The target is a DUF4431 domain-containing protein from Acetobacteraceae.

Target sequence: MNTYTSGILAVILGVVPVSSLNAREFLSYEPSTVSVHGSIQRVPCIASEGQRMAPECKVLRLEINSPVDIGGGSQIDTPVTNQKYFDIVLVQKSMVAGSTGPEARVALSDLVGKPVTAVGSLTYAPTRGTTKVRFVVKDIEEVIGK

Starting minibinder: MLKLKALLDLPDEHMPIAVEVEILEFTDDGNIIFEWEGRIYEIPLGTIKEFPVKYNGKDALLEVKGYRPQ

Modelled complex:
């Protein structure tokens, strides 16, 4: 019995069936750092009931190229599936484009509608915003020459 | 030195800011005592709650995760 022939067939069968599935990517909640590809969009804020300032309120959120499932957080970080959009959160000292908070907000606004690579972490923050999972930005850069 | 993760939500349409707050005490009743800008707050363990706060003299909302850090 030739073990090389059996080993080759087993490897091929094990790899090919798994490779043909289009499973959604899984990302871990903070403290894991994740890297995603997408674009920044400007969307209306969710208005509190009875407030009239909401129509002009806009926030920035990240739309990633393909939806993901998210888990692996603490017990109060609810796992979610099929997430394609994340409200953007800045850190207290933003490192986006090597700038401080106000300058980082301007730089992010300049990226709206452009393809980007975003590096940061996912936080479960369900009480406000347009998404339950938010992207805490560590770094974000425009993708040039794709 | 133990901290809670929080999001600071500003009403003037700026993006939220990720912050950490210092835990002062875990109470016998299962609550966490923390401080933000000189004021004392209390959050039940295992909850996520919003607190009206000040940030640079402006009204803001602080969303705090009441989870015991590792």
């Amino acid at each position: 019995m030739n073990t090389y022939t059996s080993g080759i067939l087993a490897v091929i069968l094990g790899v090919v069936p798994v490779s043909s599935l289009n499973a959604r990517e899984f990302l871990s909640y903070e403290p894991s750092t994740v890297s995603v590809h997408g674009s920044i969009q400007r969307v209306p804020c969710i208005a509190s009931e009875g407030q009239r300032m909401a129509p002009e309120c806009k926030v920035l959120r990240l739309e990633i190229n393909s939806p993901v499932d998210i888990g692996g957080g603490s017990q109060i970080d609810t796992p979610v599936t099929n997430q394609k959009y994340f409200d953007i959160v800045l850190v207290q000292k933003s490192m986006v484009a090597g700038s401080t908070g106000p300058e980082a907000r301007v730089a992010l606004s300049d990226l709206v509608g452009k393809p980007v690579t975003a590096v940061g972490s996912l936080t479960y923050a369900p009480t406000r915003g347009t998404t339950k999972v938010r992207f805490v930005v560590k770094d974000i850069e425009e993708v040039i020459g794709k | 030195m133990l901290k809670l993760k929080a999001l600071l939500d500003l009403p003037d349409e700026h993006m939220p800011i990720a912050v950490e707050v210092e835990i002062l005490e875990f109470t016998d009743d299962g609550n966490i005592i923390f401080e933000w800008e000189g004021r004392i707050y209390e959050i039940p363990l295992g909850t996520i709650k919003e607190f009206p706060v000040k940030y640079n003299g402006k009204d803001a909302l602080l969303e705090v995760k009441g989870y015991r850090p590792q």

All structures and outcomes below are unverified computational predictions, not measurements.

The first design makes four substitutions in the starting binder, our initial reference: K5N, L7P, E50S and Y67F. Lys5 touches the target's Glu30, Leu7 its Val89, Ala125 and Arg134, Glu50 its Thr127 and Arg128, and Tyr67 its Ser74 and Ile76. Predicted binding is weaker, with no reliable placement on the target. Proline is a suspect, since it removes a backbone hydrogen-bond donor from a strand, but Ser50 also cannot keep the salt bridge to Arg128.

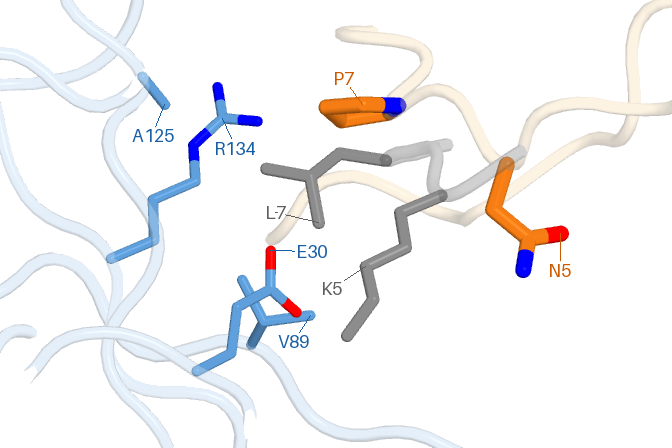
L7P and K5N near target Glu30, Val89, Ala125 and Arg134, with old side chains gray, new ones orange and target residues blue. The close-ups each come from a single predicted structure, whose polar contacts are dashed; a bond that most other predictions lack is treated as absent in the text.

A18V changes a strand residue that forms backbone hydrogen bonds with target Leu90 and Gln92. In the modelled complex, it binds less favorably than the reference and finds no convincing position. Valine branches right beside the backbone, which may crowd this close pairing.

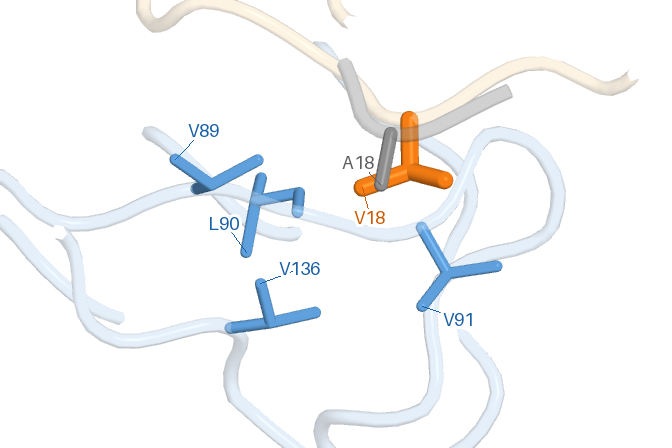
A18V with target Val89, Leu90, Val91 and Val136.

Next come L7Y, G46W, I48W and K65M. Leu7 rests on the target's Val89 patch, Gly46 grazes target Ile76, and Ile48 lies against Ile76, Tyr124 and Pro126. Binder Lys65 forms salt bridges with target Glu30 and Asp77 and hydrogen bonds with Thr123 and Tyr124. The computed effect is negative, and the docking is uncertain. Three large aromatics may not fit, and methionine cannot replace lysine's polar network.

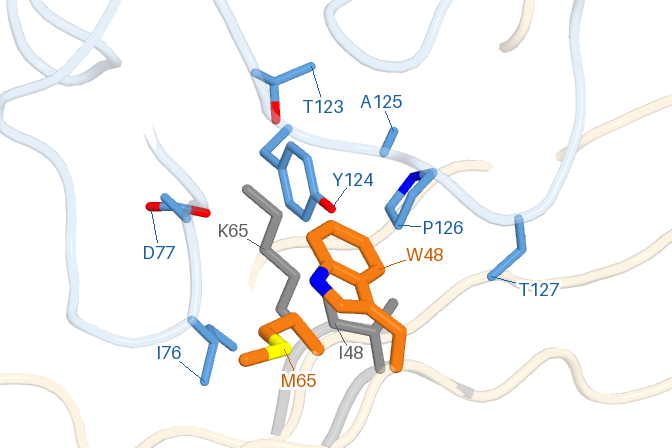
I48W and K65M laid onto the earlier pose, with target Ile76, Asp77 and Thr123 through Thr127.

Take I17E, L61M and K65N together. Ile17 touches target Gln92, Leu61 touches target Arg128, and Lys65 holds the network just described. The combination is predicted to hurt binding, again without a dependable pose. Both designs that neutralize Lys65 fare worse, suggesting its charge matters, though neither isolates it.

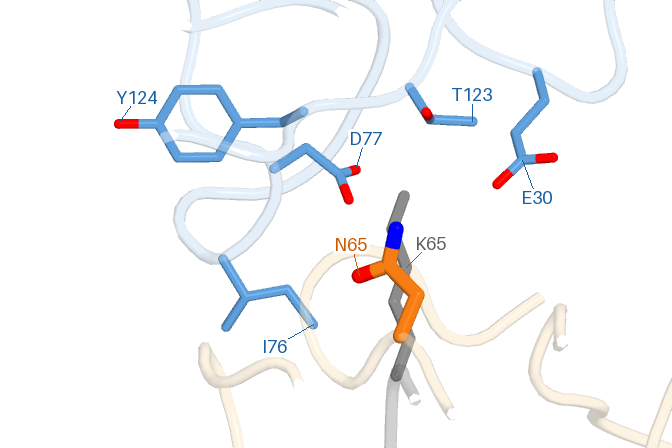
K65N with target Glu30, Ile76, Asp77, Thr123 and Tyr124.

H14E replaces a loop histidine that only brushes target Arg105. Binding is predicted to be much stronger, and this becomes the reference. Glu14 contacts target Lys58, Val59 and Leu60, forms a salt bridge with Arg42, and makes a backbone hydrogen bond with Leu60. The binder's neighboring Glu13 also gains a salt bridge to target Arg105. An extra acid probably helps the loop settle against this basic surface.

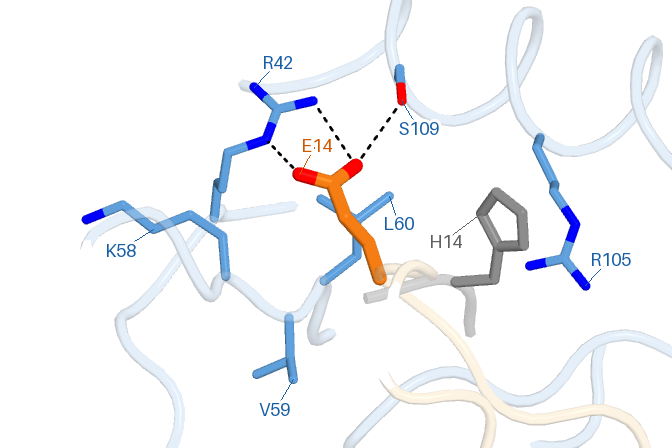
H14E with target Arg42, Lys58, Val59, Leu60, Arg105 and Ser109.

G66Q adds a side chain to a strand position that hardly reaches target Ile76. The modelled variant binds less favorably than the reference. Gln66 adds no real contact, while binder Glu13 and Met15 lose their packing against target Arg105. The local contacts don't explain that distant effect.

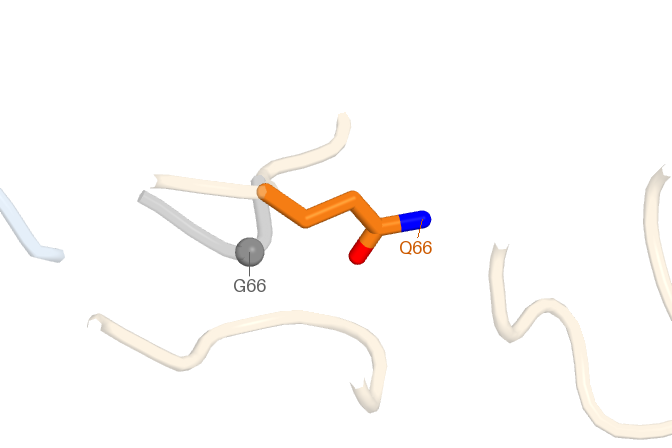
G66Q, with no target residue close enough to draw.

M15Q alters a loop methionine nestled among target Leu60, Ile88, Leu90, Arg105 and Leu108. Computed binding falls sharply. Gln15 still touches the first three but no longer the last two, and binder Glu50 loses its packing on target Thr127. The likely cost is placing a polar amide in a largely hydrophobic pocket.

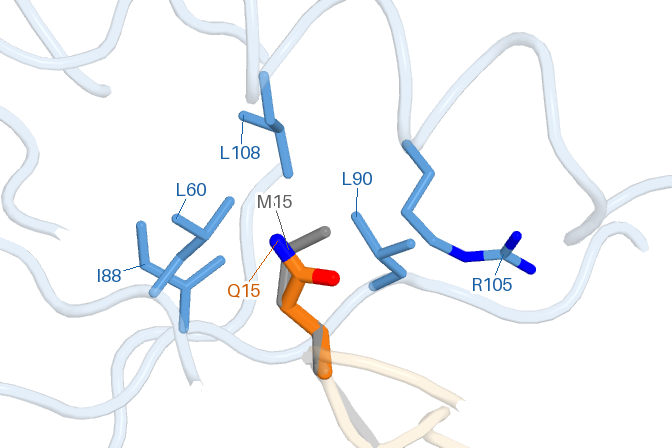
M15Q with target Leu60, Ile88, Leu90, Arg105 and Leu108.

Consider L61I, at a strand position lying against target Arg128. It leaves predicted binding about the same, so Leu61 stays. Isoleucine makes the same contact, suggesting that either branched shape will do.

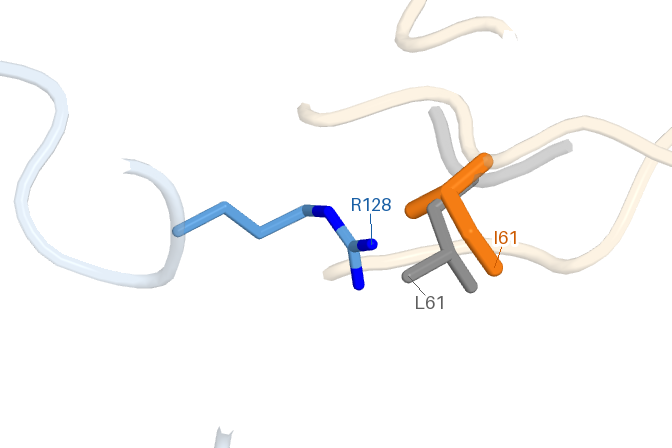
L61I with target Arg128.

L7I, G46N and E63L arrive together. Leu7 touches target Val89, Ala125 and Arg134, and Gly46 skims Ile76. Binder Glu63 rests on target Ala125, hydrogen-bonds to Thr127 and forms a salt bridge with Arg134. Predicted binding is stronger, and all three enter the reference. Asn46 hydrogen-bonds to target Gln75 and packs against Ile76, while Ile7 keeps only Val89 and Leu63 only Ala125. Several other contacts lapse too. Asn46's gains, or a nonpolar neighbor for Ala125, may outweigh the losses, but the credit can't be divided.

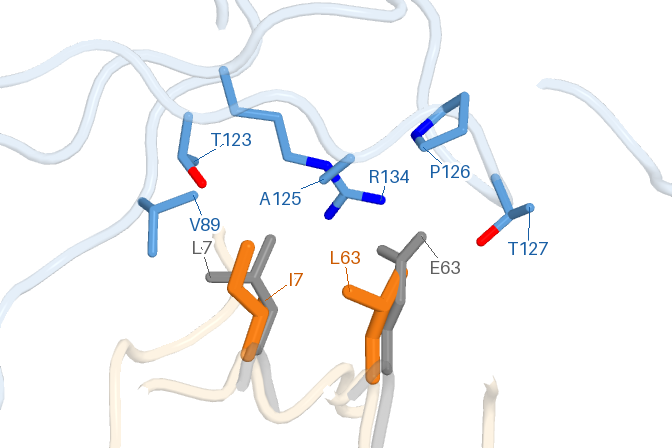
E63L and L7I with target Val89, Thr123, Ala125, Pro126, Thr127 and Arg134.

The next design has I17Y, E50D and L61D. Ile17 touches target Gln92, Glu50 hydrogen-bonds to target Thr127, and both Glu50 and Leu61 lean on target Arg128. The complex is modelled as far less favorable, with no trustworthy arrangement. Aspartates might seem to suit an arginine, but they are short, favor strands poorly and may repel each other. Tyr17's bulk could also contribute.

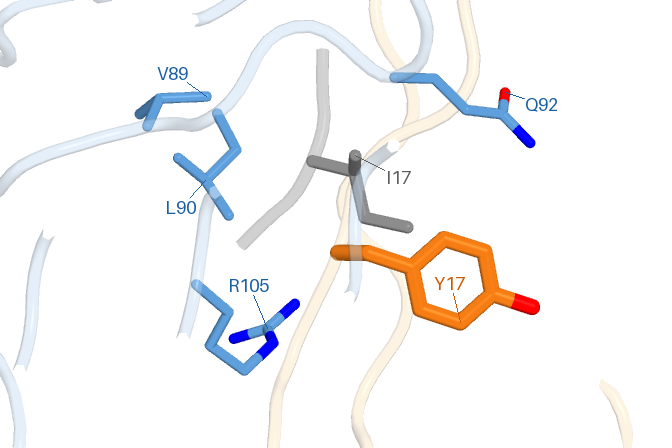
I17Y laid onto the earlier pose, with target Val89, Leu90, Gln92 and Arg105.

L63F enlarges the residue resting on target Ala125. The computed outcome is essentially flat, and Leu63 remains. Phe63 keeps that contact, and binder Ile7, Asp9 and Ile48 regain packing on target Arg134, Arg128 and Pro126, respectively. More contacts evidently need not improve the prediction.

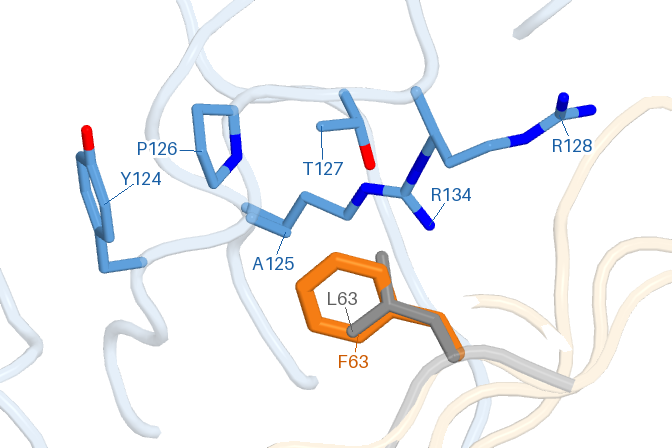
L63F with target Tyr124 through Arg128 and Arg134.

Now take I7F, E13K, T27D and E50D. Ile7 touches target Val89, Glu13 has its salt bridge to Arg105, Thr27 has no steady contact, and Glu50 meets Thr127 and Arg128. These substitutions are predicted to hurt binding badly. Phe7 additionally reaches target Thr123 and Val136, and Asp27 stays uninvolved. Lys13 leaves target Arg105 and barely grazes Lys58, while Asp50 loses the Thr127 hydrogen bond. Reversing a charge beside basic residues is a plausible cause, as is shortening Glu50.

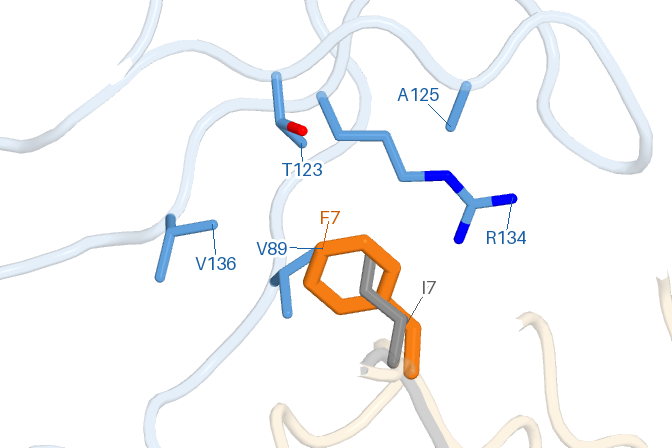
I7F with target Val89, Thr123, Ala125, Arg134 and Val136.

Another design combines K5E, A18Y and E50I. Lys5 forms a salt bridge with target Glu30, Ala18 pairs with Leu90's backbone and touches Val91, and Glu50 still engages Thr127 and Arg128. Expected binding is much weaker. Tyr18 keeps the backbone bond and reaches target Val136, but Glu5 puts like charges together at Glu30, and Ile50 only packs on Thr127. Binder Asp9 also loses its salt bridge to target Arg134, and Leu61 its contact with Arg128. Repulsion and lost polar interactions probably both contribute.

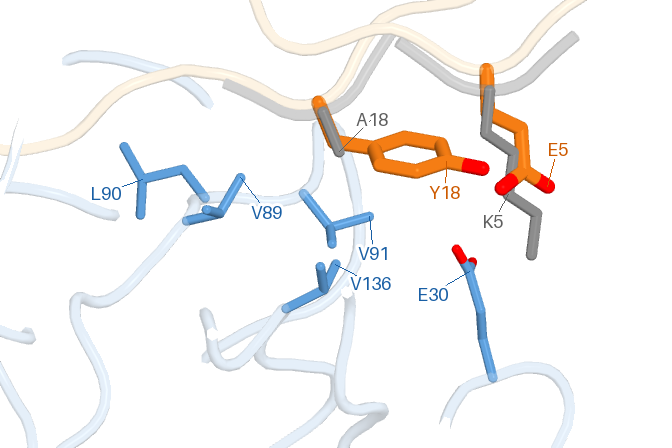
A18Y and K5E with target Glu30, Val89, Leu90, Val91 and Val136.

D9E, E14H, I48Y and L61Y follow. Asp9 forms a salt bridge with target Arg134, Glu14 holds Arg42 and Leu60, Ile48 touches Tyr124, and Leu61 touches Arg128. In the model, this variant binds far less favorably than the reference. Glu9 and Tyr61 keep their partners, but His14 only brushes target Lys58 and Val59, and Tyr48 has no steady contact. The binder shifts, making some new contacts but breaking the backbone bond between its Pro16 and target Leu90. Undoing H14E likely accounts for part of the decline.

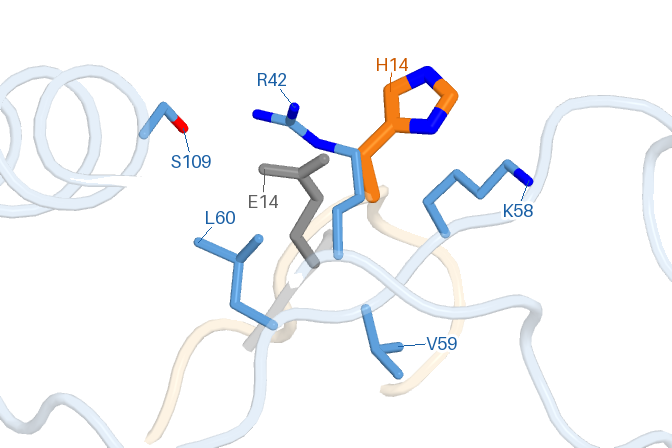
E14H with target Arg42, Lys58, Val59, Leu60 and Ser109.

Next are K5Y, E13D, A18L and Y67L. Lys5 and Glu13 form salt bridges with target Glu30 and Arg105, respectively, Ala18 meets target Leu90 and Val91, and Tyr67 now has no steady contact. The computed effect is positive, so all four join the reference. Leu18 keeps the Leu90 backbone bond and reaches target Val136, Leu67 packs against target Ser74 and Ile76, and Asp13 contacts Arg105 with a hydrogen bond from its own backbone. Tyr5 has no stable partner, and Glu14 loses its bonds to target Arg42 and Leu60. Better nonpolar packing may compensate, since binder Ile7 and Ile48 also regain target Arg134 and Ile76. Unlike valine, leucine branches away from the backbone, which might suit position 18.

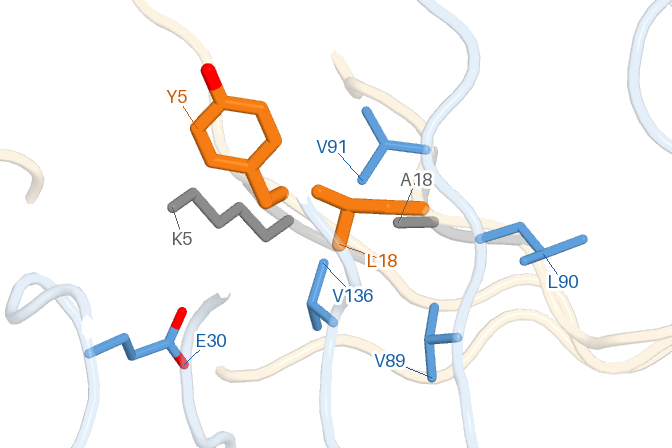
A18L and K5Y with target Glu30, Val89, Leu90, Val91 and Val136.

Consider L45A, I48E, L63P and L67Y. Leu45 has no steady contact, Ile48 packs against target Ile76 and Tyr124, Leu63 against Ala125, and Leu67 against Ser74 and Ile76. Together they are predicted to weaken binding greatly, leaving no credible pose. A charge on a hydrophobic patch and a proline within a strand are both plausible causes.

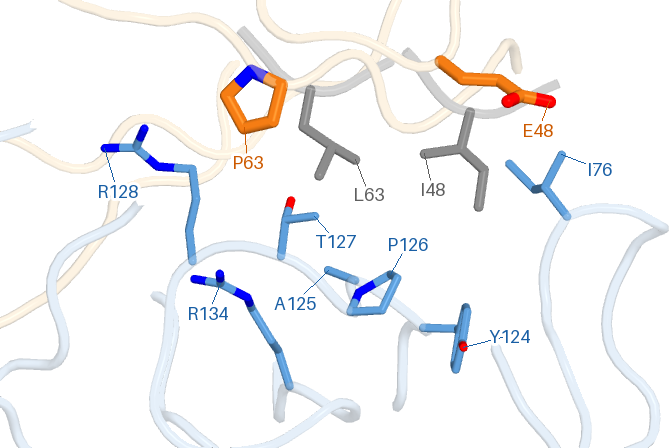
I48E and L63P with target Ile76, Tyr124 through Arg128, and Arg134.

The best design overall carries K5Y, L7I, E13D, H14E, A18L, G46N, E63L and Y67L. It has a confidently modelled interface and is predicted to bind far better than the start.

Its sequence: MLKLYAILDLPDDEMPILVEVEILEFTDDGNIIFEWEGRIYEIPLNTIKEFPVKYNGKDALLLVKGLRPQ

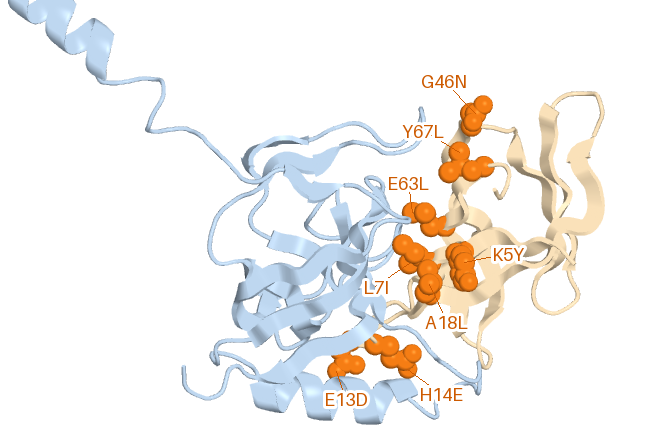
The final complex, with the target pale blue, the binder pale orange and the changed side chains as orange spheres.

The predictions favor a binder whose backbone at positions 16 and 18 pairs with target Leu90, with Met15 filling the hydrophobic pocket beside it. They favor aliphatic side chains at binder positions 7, 18, 48 and 67, against target Val89, Val136, Tyr124 and Ile76, respectively. Position 61 accepts leucine or isoleucine, and 63 leucine or phenylalanine.

The preferred designs also keep acids at 9 and 50 for target Arg128 and Arg134, an acid at 13 near Arg105, and Lys65 between target Glu30 and Asp77. Glu14 gives the only isolated predicted gain, although its salt bridge does not persist.

The clearest things to avoid are glutamine at 15 or 66 and valine at 18. Evidence from combined substitutions also argues against strand prolines, like-charge pairs, bulky or charged residues at 48, and replacing Glu50 or Lys65.